Scientist: A phenylalanine sits among isoleucines on the strands of our target, a bacterial ParE-like toxin domain-containing protein. The binder facing it is a nanobody, numbered sequentially along its chain.

The target is: MISRTAERFRKLLADLPKETQRQAREAYAQFKKDPYYPGLHFKRVHSKRPIYAVRISREYRALGIQQDSEIIWFWVGSHTDYDNILKQLRHA

The starting binder is: EVQLLESGGGEVQPGGSLRLSCAASGFTFSDATMSWYRQAPGKQREWVSTIKSDGSISYAESVKGRFTISRDNAKNTLYLQMSSLRAEDTAVYYCAKSFGFTIRGIRIRLIYWGQGTLVTVKP

Co-folded model of the target and the binder:
């Protein structure tokens, strides 16, 4: 699976703690090797749109859109913000 | 974590003025698209104004010429200067941070909301 990041994802990531940035790089490398590695918790989070989540760490998540064996990561943030976003996604 | 806190609401006479403020934290404010929305009792939340990171501004037709959106990136604060207020402007006003993009025809729009501040224009 081809894995890419959007510019807005990279800007969001740069605002996070340095340790979280390191953990995101590790998760990105692991995703490229095996998207289904259990620690990633790679899963679909929207019933109609191909929106997926992975676990960066206990406190941080990332969201991506998958099409044609490519995923583009568009968001990363705290678990609190992630939960609020999931609520919005279920209603859209 | 994104946090937005509105203030400056209150009661005013028709024709009066108010300035709303929104204190923002948990993100790089200068890079964000920021908006004001409002919700009158019994009505749906409606868009009022947007200011983008590049300084471009847009307004709902119902408020053009009366409301001015602005931002102070040094204070991480969004403002709405309201003038020539009317009874129809009575609503809870919400600060919002929007995040949106389109990829292969899939449109994603996420909005972070503040708690709101009440503006009442007395008849």
């Amino acid at each position: 699976m081809i894995s890419r990041t959007a510019e807005r994802f990279r800007k969001l990531l740069a605002d996070l703690p340095k340790e979280t940035q390191r953990q995101a790089r590790e998760a990105y490398a692991q995703f490229k090797k095996d998207p289904y590695y259990p620690g990633l918790h790679f899963k679909r989070v929207h019933s109609k749109r191909p929106i997926y989540a992975v676990r960066i760490s206990r406190e941080y998540r990332a969201l991506g859109i998958q099409q044609d064996s490519e995923i583009i990561w568009f968001w990363v943030g705290s678990h609190t913000d992630y939960d609020n976003i999931l609520k919005q996604l279920r209603h859209a | 974590e994104v946090q937005l806190l509105e203030s400056g609401g209150g009661e005013v006479q028709p024709g009066g003025s108010l300035r709303l403020s929104c204190a923002a934290s948990g993100f790089t404010f200068s890079d964000a698209t920021m908006s004001w929305y409002r919700q009158a009792p019994g009505k749906q939340r409606e868009w009022v104004s947007t200011i983008k990171s590049d300084g471009s501004i847009s307004y709902a037709e119902s408020v053009k010429g009366r409301f001015t959106i602005s931002r102070d990136n040094a204070k991480n604060t969004l403002y709405l200067q309201m003038s020539s207020l009317r009874a129809e402007d009575t609503a809870v006003y919400y600060c919002a941070k929007s995040f949106g993009f389109t990829i292969r025809g899939i449109r994603i729009r996420l909005i972070y909301w503040g708690q709101g501040t009440l503006v009442t224009v007395k008849p």

How do they meet?

Colleague: The binder's CDR3 loop covers that residue, target Phe74, and reaches the neighbouring helices, with CDR1 and the N-terminus touching too. All structures and binding effects here are computed, not measured, and may be mistaken.

Scientist: The start is our first working design. Its CDR1 residue Gly26 has no steady target contact. Does glycine 26 to serine improve the fit?

Colleague: No, predicted binding is about the same. Serine makes no steady contact either, which probably explains why. We keep glycine.

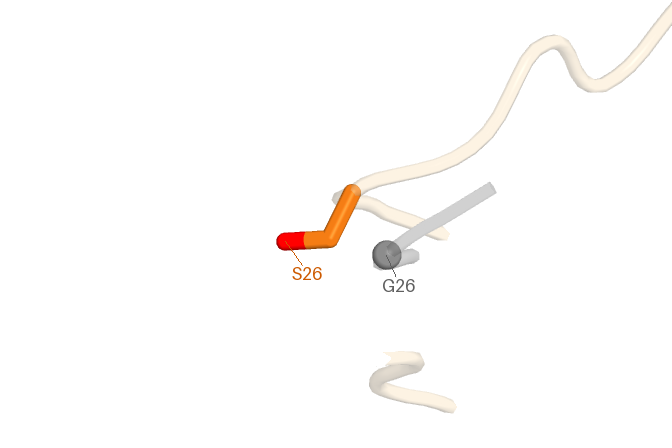
Glycine 26 to serine, with old in gray and new in orange; target residues, blue in close-ups, are too distant to appear. In every panel, a dashed line is a polar contact in that particular model; the description keeps to bonds found in a majority of the models.

Scientist: In CDR3, Arg107 has a backbone hydrogen bond with target Arg49, and Ile108 rests on target Ile65 and Phe74. What does arginine 107 to tryptophan plus isoleucine 108 to glutamine do to the strength of the complex?

Colleague: It is predicted to weaken it greatly, leaving no reliable bound structure. A polar amide may suit that hydrophobic patch poorly, but either replacement could be responsible.

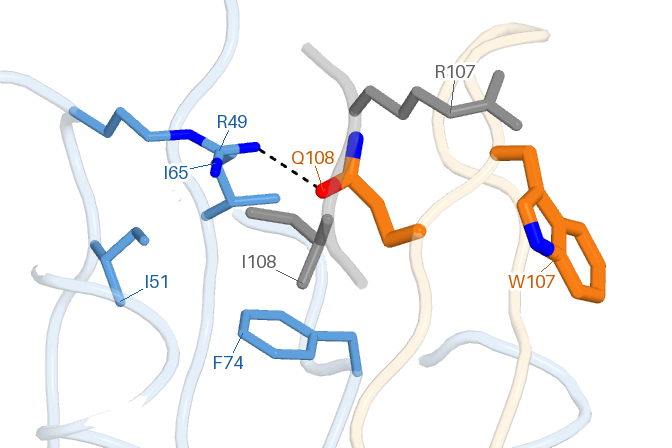
Arginine 107 to tryptophan and isoleucine 108 to glutamine, with target Arg49, Ile51, Ile65 and Phe74.

Scientist: Binder Arg109 only grazes target Gln88. How does arginine 109 to glutamate affect the favourability of binding?

Colleague: It goes down in the prediction, and the binder's placement becomes uncertain. So faint a contact doesn't explain that, though a negative charge may be unwelcome here.

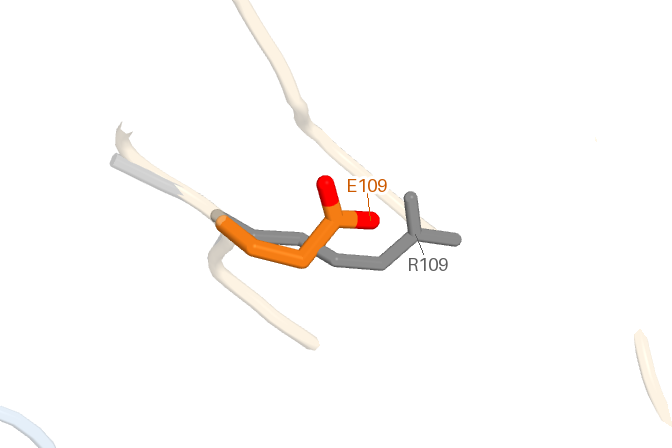
Arginine 109 to glutamate, with no target residue near enough to draw.

Scientist: Back at the backbone bond to target Arg49, is arginine 107 to tyrosine alone better, worse or the same as the working design?

Colleague: Worse, as modelled, with no dependable binding geometry. A backbone bond needs no particular side chain, so arginine may matter indirectly, perhaps through loop shape.

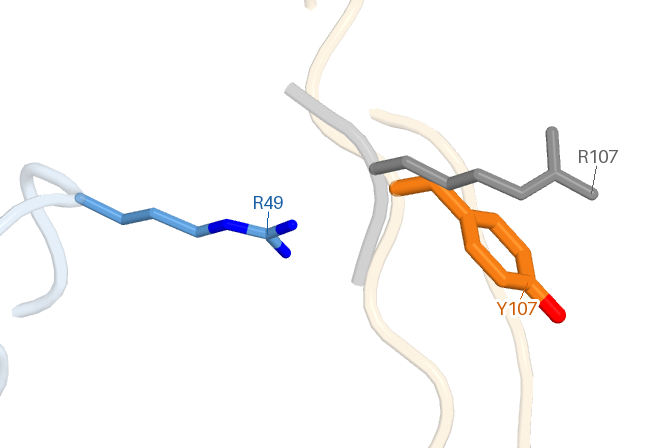
Arginine 107 to tyrosine, beside target Arg49.

Scientist: Binder Leu110 lies against Ile85 and Leu89 on a target helix, while binder Tyr112 hydrogen-bonds to target Trp75 and touches target Asp81. Is leucine 110 to threonine with tyrosine 112 to arginine deleterious?

Colleague: Yes, it is predicted to be, and the new contacts can't be trusted. Added polarity against the helix or loss of the tyrosine's bond could each contribute.

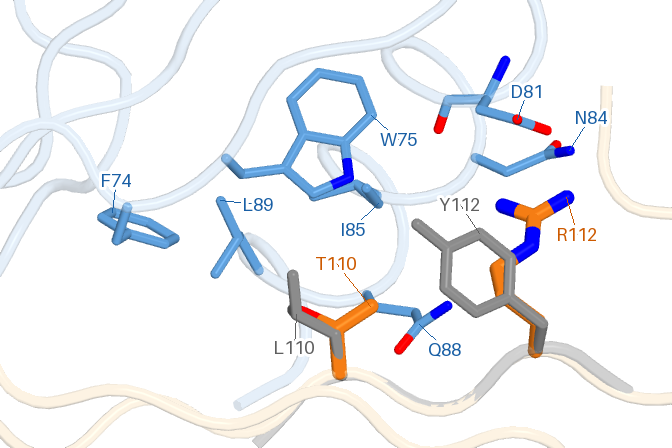
Leucine 110 to threonine and tyrosine 112 to arginine, laid onto the working design's pose near target Trp75, Asp81, Ile85 and Leu89.

Scientist: Phe99 in CDR3 nestles among target Arg8, Leu12, Phe74 and Trp75. Does phenylalanine 99 to valine improve complementarity?

Colleague: No, computed binding is essentially unchanged, so phenylalanine stays. Valine reaches only target Arg8. Elsewhere, binder Thr28 loses a hydrogen bond to target Asp15, binder Arg104 nears the like-charged target Arg4, and binder Ile111 settles against target Gln88. The ring seems less important than its contacts suggest.

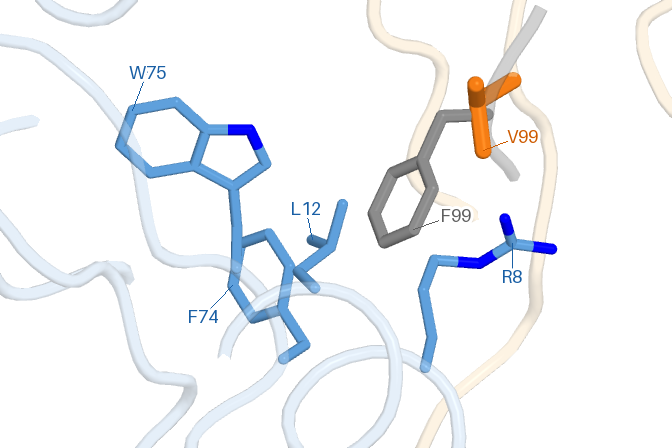
Phenylalanine 99 to valine, with target Arg8, Leu12, Phe74 and Trp75.

Scientist: Binder Arg107 and Ile111 make backbone hydrogen bonds with target Arg49 and Gln88, respectively. What do arginine 107 to methionine and isoleucine 111 to leucine do to the complex?

Colleague: They are expected to weaken it, and no clear docking emerges. Every mutant lacking Arg107 has fared poorly, which casts suspicion there without clearing Leu111.

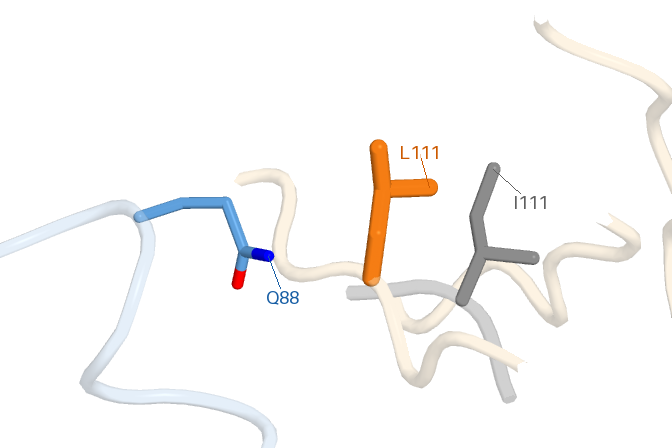
Isoleucine 111 to leucine, beside target Gln88.

Scientist: Binder Ile106 touches target Pro50, Ile65 and Gln67. How does isoleucine 106 to asparagine affect thermodynamic favourability?

Colleague: Predicted favourability falls, and the bound arrangement is unclear. Burying an amide against proline and isoleucine probably costs it bonds to water with little in return.

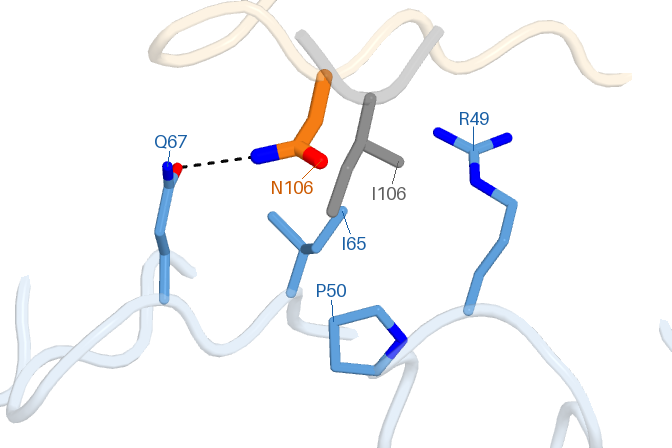
Isoleucine 106 to asparagine, with target Arg49, Pro50, Ile65 and Gln67.

Scientist: Thr28 in CDR1 has backbone and side-chain hydrogen bonds with target Asp15, and binder Tyr112 bonds to target Trp75. How does threonine 28 to histidine with tyrosine 112 to methionine compare with the working design?

Colleague: Its predicted binding is worse, with no trustworthy structure. Both replacements remove a hydrogen-bonding hydroxyl, so either might account for the loss.

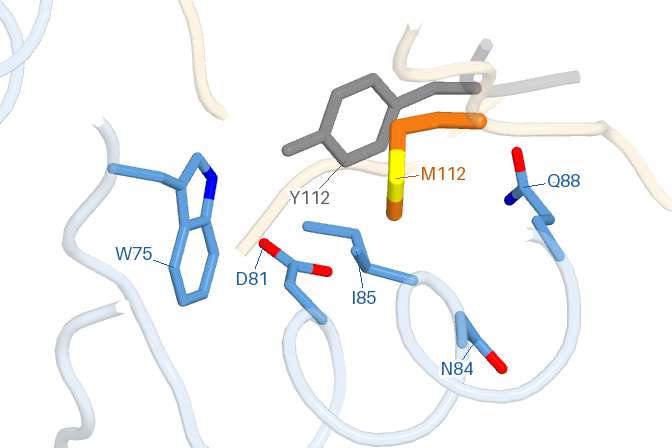
Tyrosine 112 to methionine, with target Trp75, Asp81 and Ile85.

Scientist: Is isoleucine 108 to leucine, over target Ile65 and Phe74, deleterious?

Colleague: No, it is computed to be neutral, and isn't carried forward. Leucine keeps target Phe74 and trades target Ile65 for Arg49. A similar hydrophobic side chain apparently serves about as well.

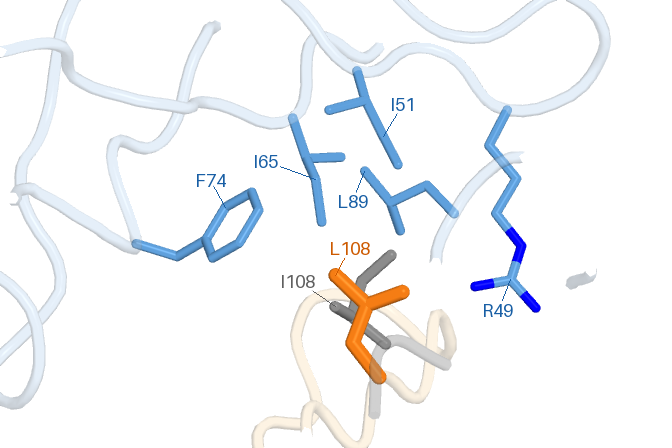
Isoleucine 108 to leucine, with target Arg49, Ile65 and Phe74.

Scientist: Pair isoleucine 108 to leucine with isoleucine 111 to proline, at the backbone bond to target Gln88. Does that improve the fit?

Colleague: No, predicted binding worsens, and the binder can't be placed reliably. Since Leu108 alone is neutral, proline is the likely cause: it lacks an amide hydrogen and constrains the backbone.

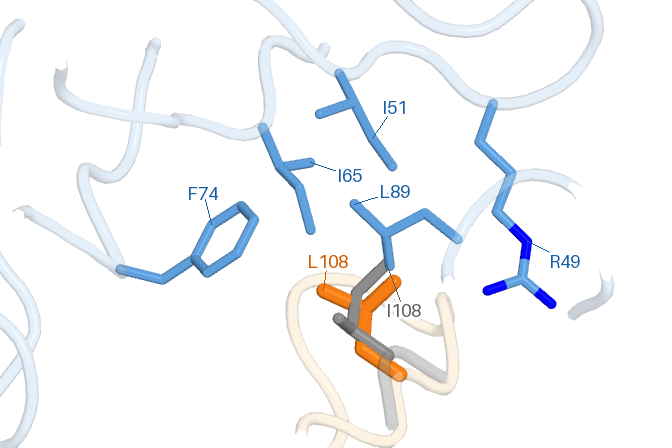
Isoleucine 108 to leucine in this double mutant, with target Arg49, Ile65 and Phe74.

Scientist: Phe101 in CDR3 leans on target Phe74. What does phenylalanine 101 to leucine do to the strength of the complex?

Colleague: It strengthens it greatly in the prediction. Leucine still meets target Phe74 and now touches target Arg8 too. A smaller, nonplanar side chain may fit between them more easily than a ring. This mutant becomes the working design.

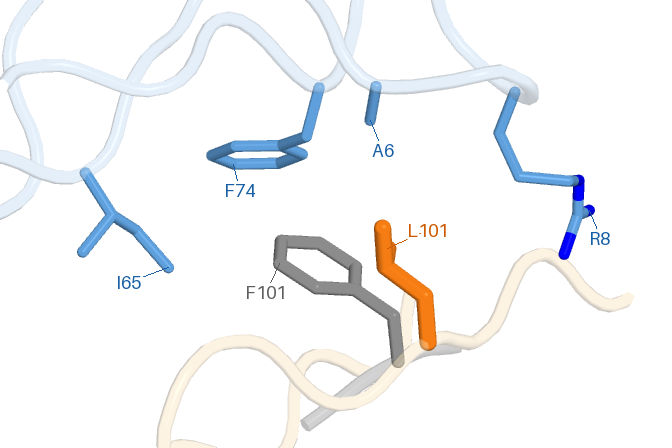
Phenylalanine 101 to leucine, with target Ala6, Arg8, Ile65 and Phe74.

Scientist: Binder Gly26 still lacks a steady contact, and binder Arg109 brushes target Gln88. How is favourability affected by glycine 26 to serine with arginine 109 to asparagine?

Colleague: It is predicted to rise, and both join the working design. The contacts stay as they were, so they don't explain the gain. Serine's earlier neutrality hints at Asn109, but that replacement is never tested alone. Position 109 apparently needs no positive charge, although glutamate fares poorly there.

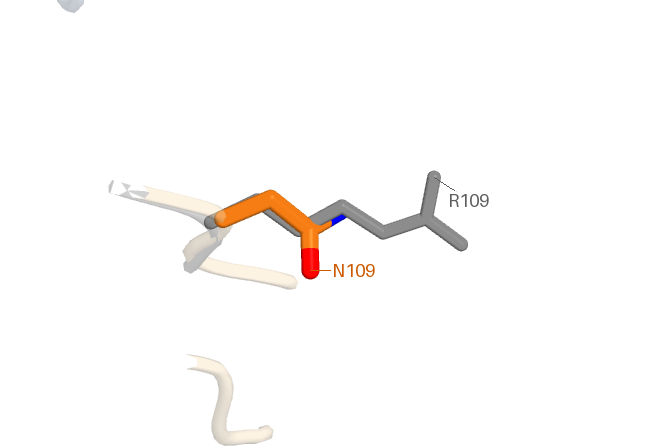
Arginine 109 to asparagine, with no target residue within drawing range.

Scientist: Binder Ile103 now covers target Ile65, Ile72 and Phe74. Is isoleucine 103 to valine better, worse or the same?

Colleague: About the same, as modelled, so isoleucine stays. Valine loses target Phe74 but holds both target isoleucines, which may be enough.

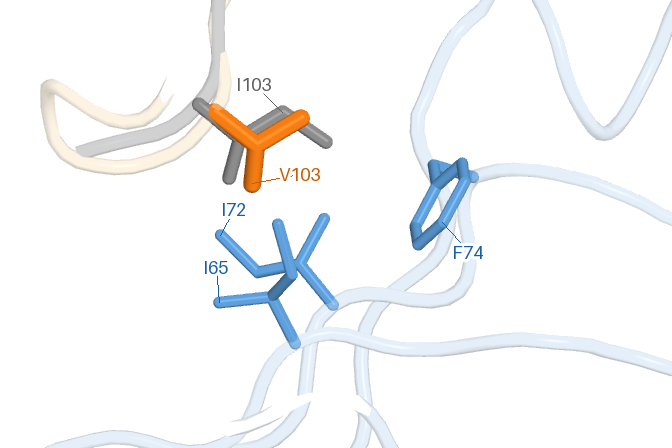
Isoleucine 103 to valine, with target Ile65, Ile72 and Phe74.

Scientist: Binder Gly100 has a backbone hydrogen bond to target Arg8, and binder Ile108 still meets target Ile65 and Phe74. Is glycine 100 to glutamate with isoleucine 108 to leucine deleterious?

Colleague: Yes, predicted binding suffers. Glu100 keeps the backbone bond but gains no salt bridge, Leu108 touches only target Phe74, and binder Leu101 loses target Arg8. Glycine's flexibility may matter, given that Leu108 is neutral in the earlier background.

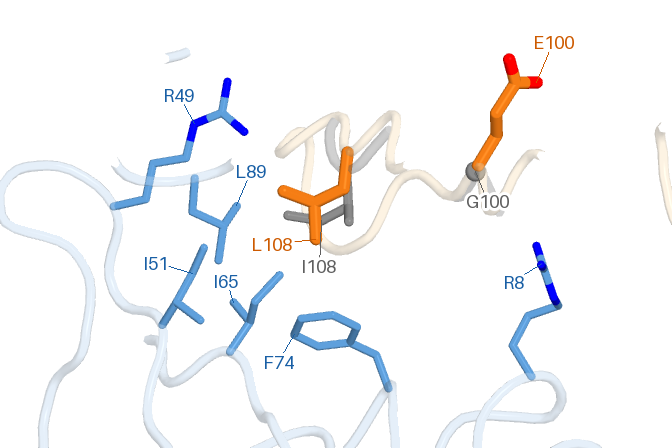
Glycine 100 to glutamate and isoleucine 108 to leucine, with target Arg8, Ile65 and Phe74.

Scientist: Binder Thr28 bonds to target Asp15, while binder Tyr112 bonds to target Trp75 and lies against target Asp81 and Ile85. Do threonine 28 to arginine and tyrosine 112 to histidine improve complementarity?

Colleague: No, computed binding is far worse. Arg28 forms a salt bridge with target Asp15 in place of the hydrogen bonds, but His112 merely skims target Asp81, and binder Leu110 loses target Leu89. Binder Val2 gains contact with that Asp81, while binder Glu1 no longer sits near its like charge. The new salt bridge apparently can't offset the combined losses.

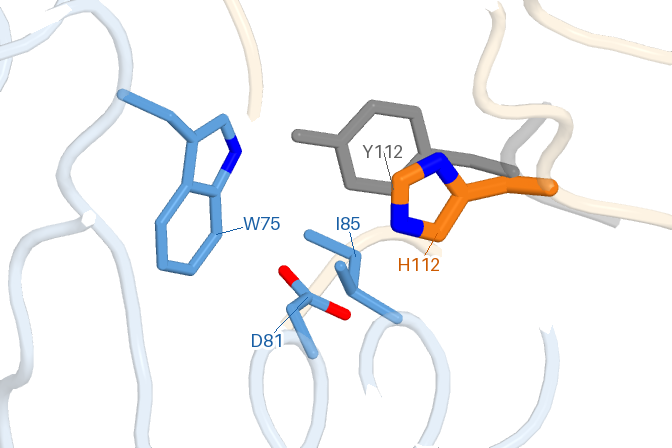
Tyrosine 112 to histidine, with target Trp75, Asp81 and Ile85.

Scientist: In the working design, Leu110 touches target Ile85 and Leu89. What does leucine 110 to valine do to the complex?

Colleague: It is predicted to strengthen it greatly, and we carry it forward. Valine touches only target Ile85. Binder Phe99 also loses target Phe74, and binder Gly100 and Leu101 lose their contacts with target Arg8. Those losses don't explain the gain; perhaps compact, beta-branched valine suits the loop's conformation.

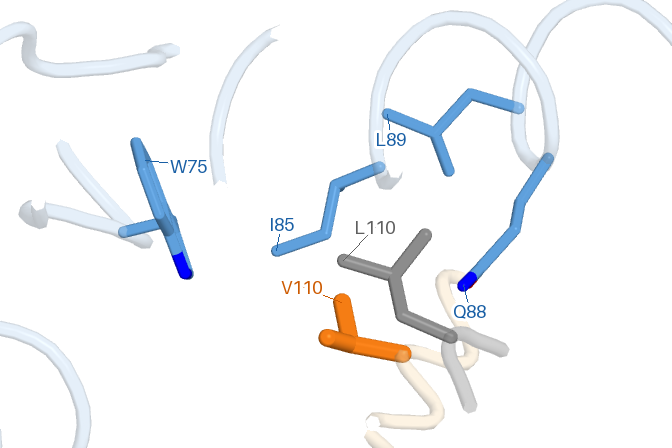
Leucine 110 to valine, with target Trp75, Ile85, Gln88 and Leu89.

Scientist: Binder Ile103 sits on target Ile65, Ile72 and Phe74, and binder Ile111 keeps its backbone bond to target Gln88. How do isoleucine 103 to leucine and isoleucine 111 to glutamate affect favourability?

Colleague: It drops sharply in the prediction, leaving no credible bound arrangement. Altered branching over the hydrophobic patch or a new charge at 111 could be responsible. Neither replacement is kept.

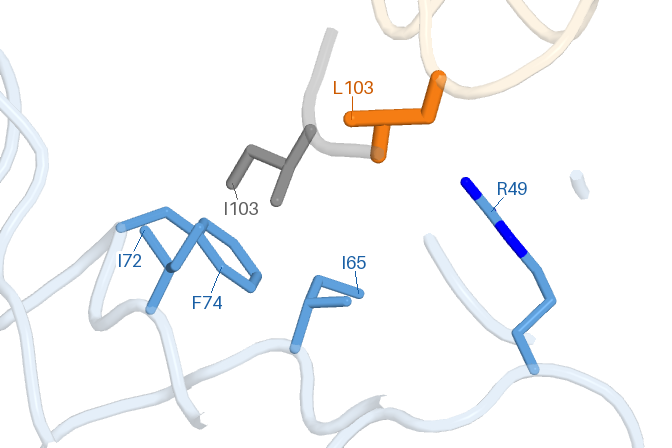
Isoleucine 103 to leucine, laid onto the working design's pose near target Arg49, Ile65, Ile72 and Phe74.

Scientist: Which design is best overall?

Colleague: The one combining glycine 26 to serine, phenylalanine 101 to leucine, arginine 109 to asparagine and leucine 110 to valine. It is predicted to bind far better than the start, with a confidently modelled interface.

Its sequence is: EVQLLESGGGEVQPGGSLRLSCAASSFTFSDATMSWYRQAPGKQREWVSTIKSDGSISYAESVKGRFTISRDNAKNTLYLQMSSLRAEDTAVYYCAKSFGLTIRGIRINVIYWGQGTLVTVKP

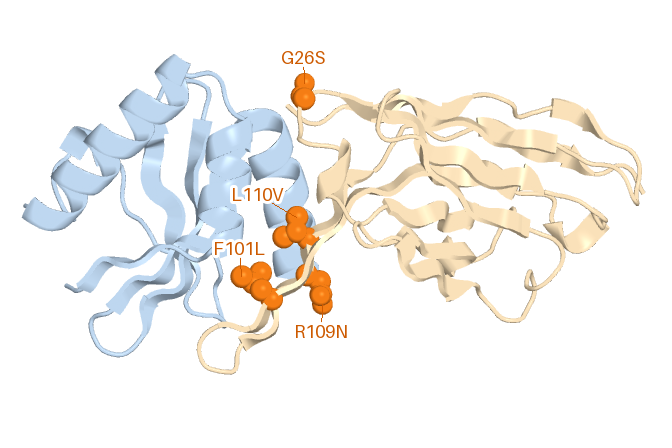
The whole final complex, with the target pale blue, the binder pale orange and side chains that differ from the start as orange spheres.

Scientist: So what does this target want from a binder?

Colleague: The predictions favour a hydrophobic CDR3, with isoleucines at 103, 106 and 108 covering target Pro50, Ile65, Ile72 and Phe74. Valine at 103 or leucine at 108 is tolerated singly. Bigger need not be better: leucine beats phenylalanine at 101, valine beats leucine at 110 beside target Ile85, and valine roughly matches phenylalanine at 99.

Around that core, the favoured design keeps binder Thr28 bonded to target Asp15, binder Tyr112 bonded to target Trp75, and binder Arg104 in salt bridges with target Asp68 and Glu70, though 104 is never varied. Binder Val2, Arg107 and Ile111 add backbone bonds to target Asp81, Arg49 and Gln88, respectively.

In the binder, the predictions argue against asparagine at 106, tyrosine at 107, glutamate at 109 and probably proline at 111. Paired replacements also suggest caution about making 108 polar or giving up Thr28, Gly100, Ile111 or Tyr112. Overall, they favour modestly sized hydrophobic side chains in the centre, with the surrounding hydrogen bonds preserved.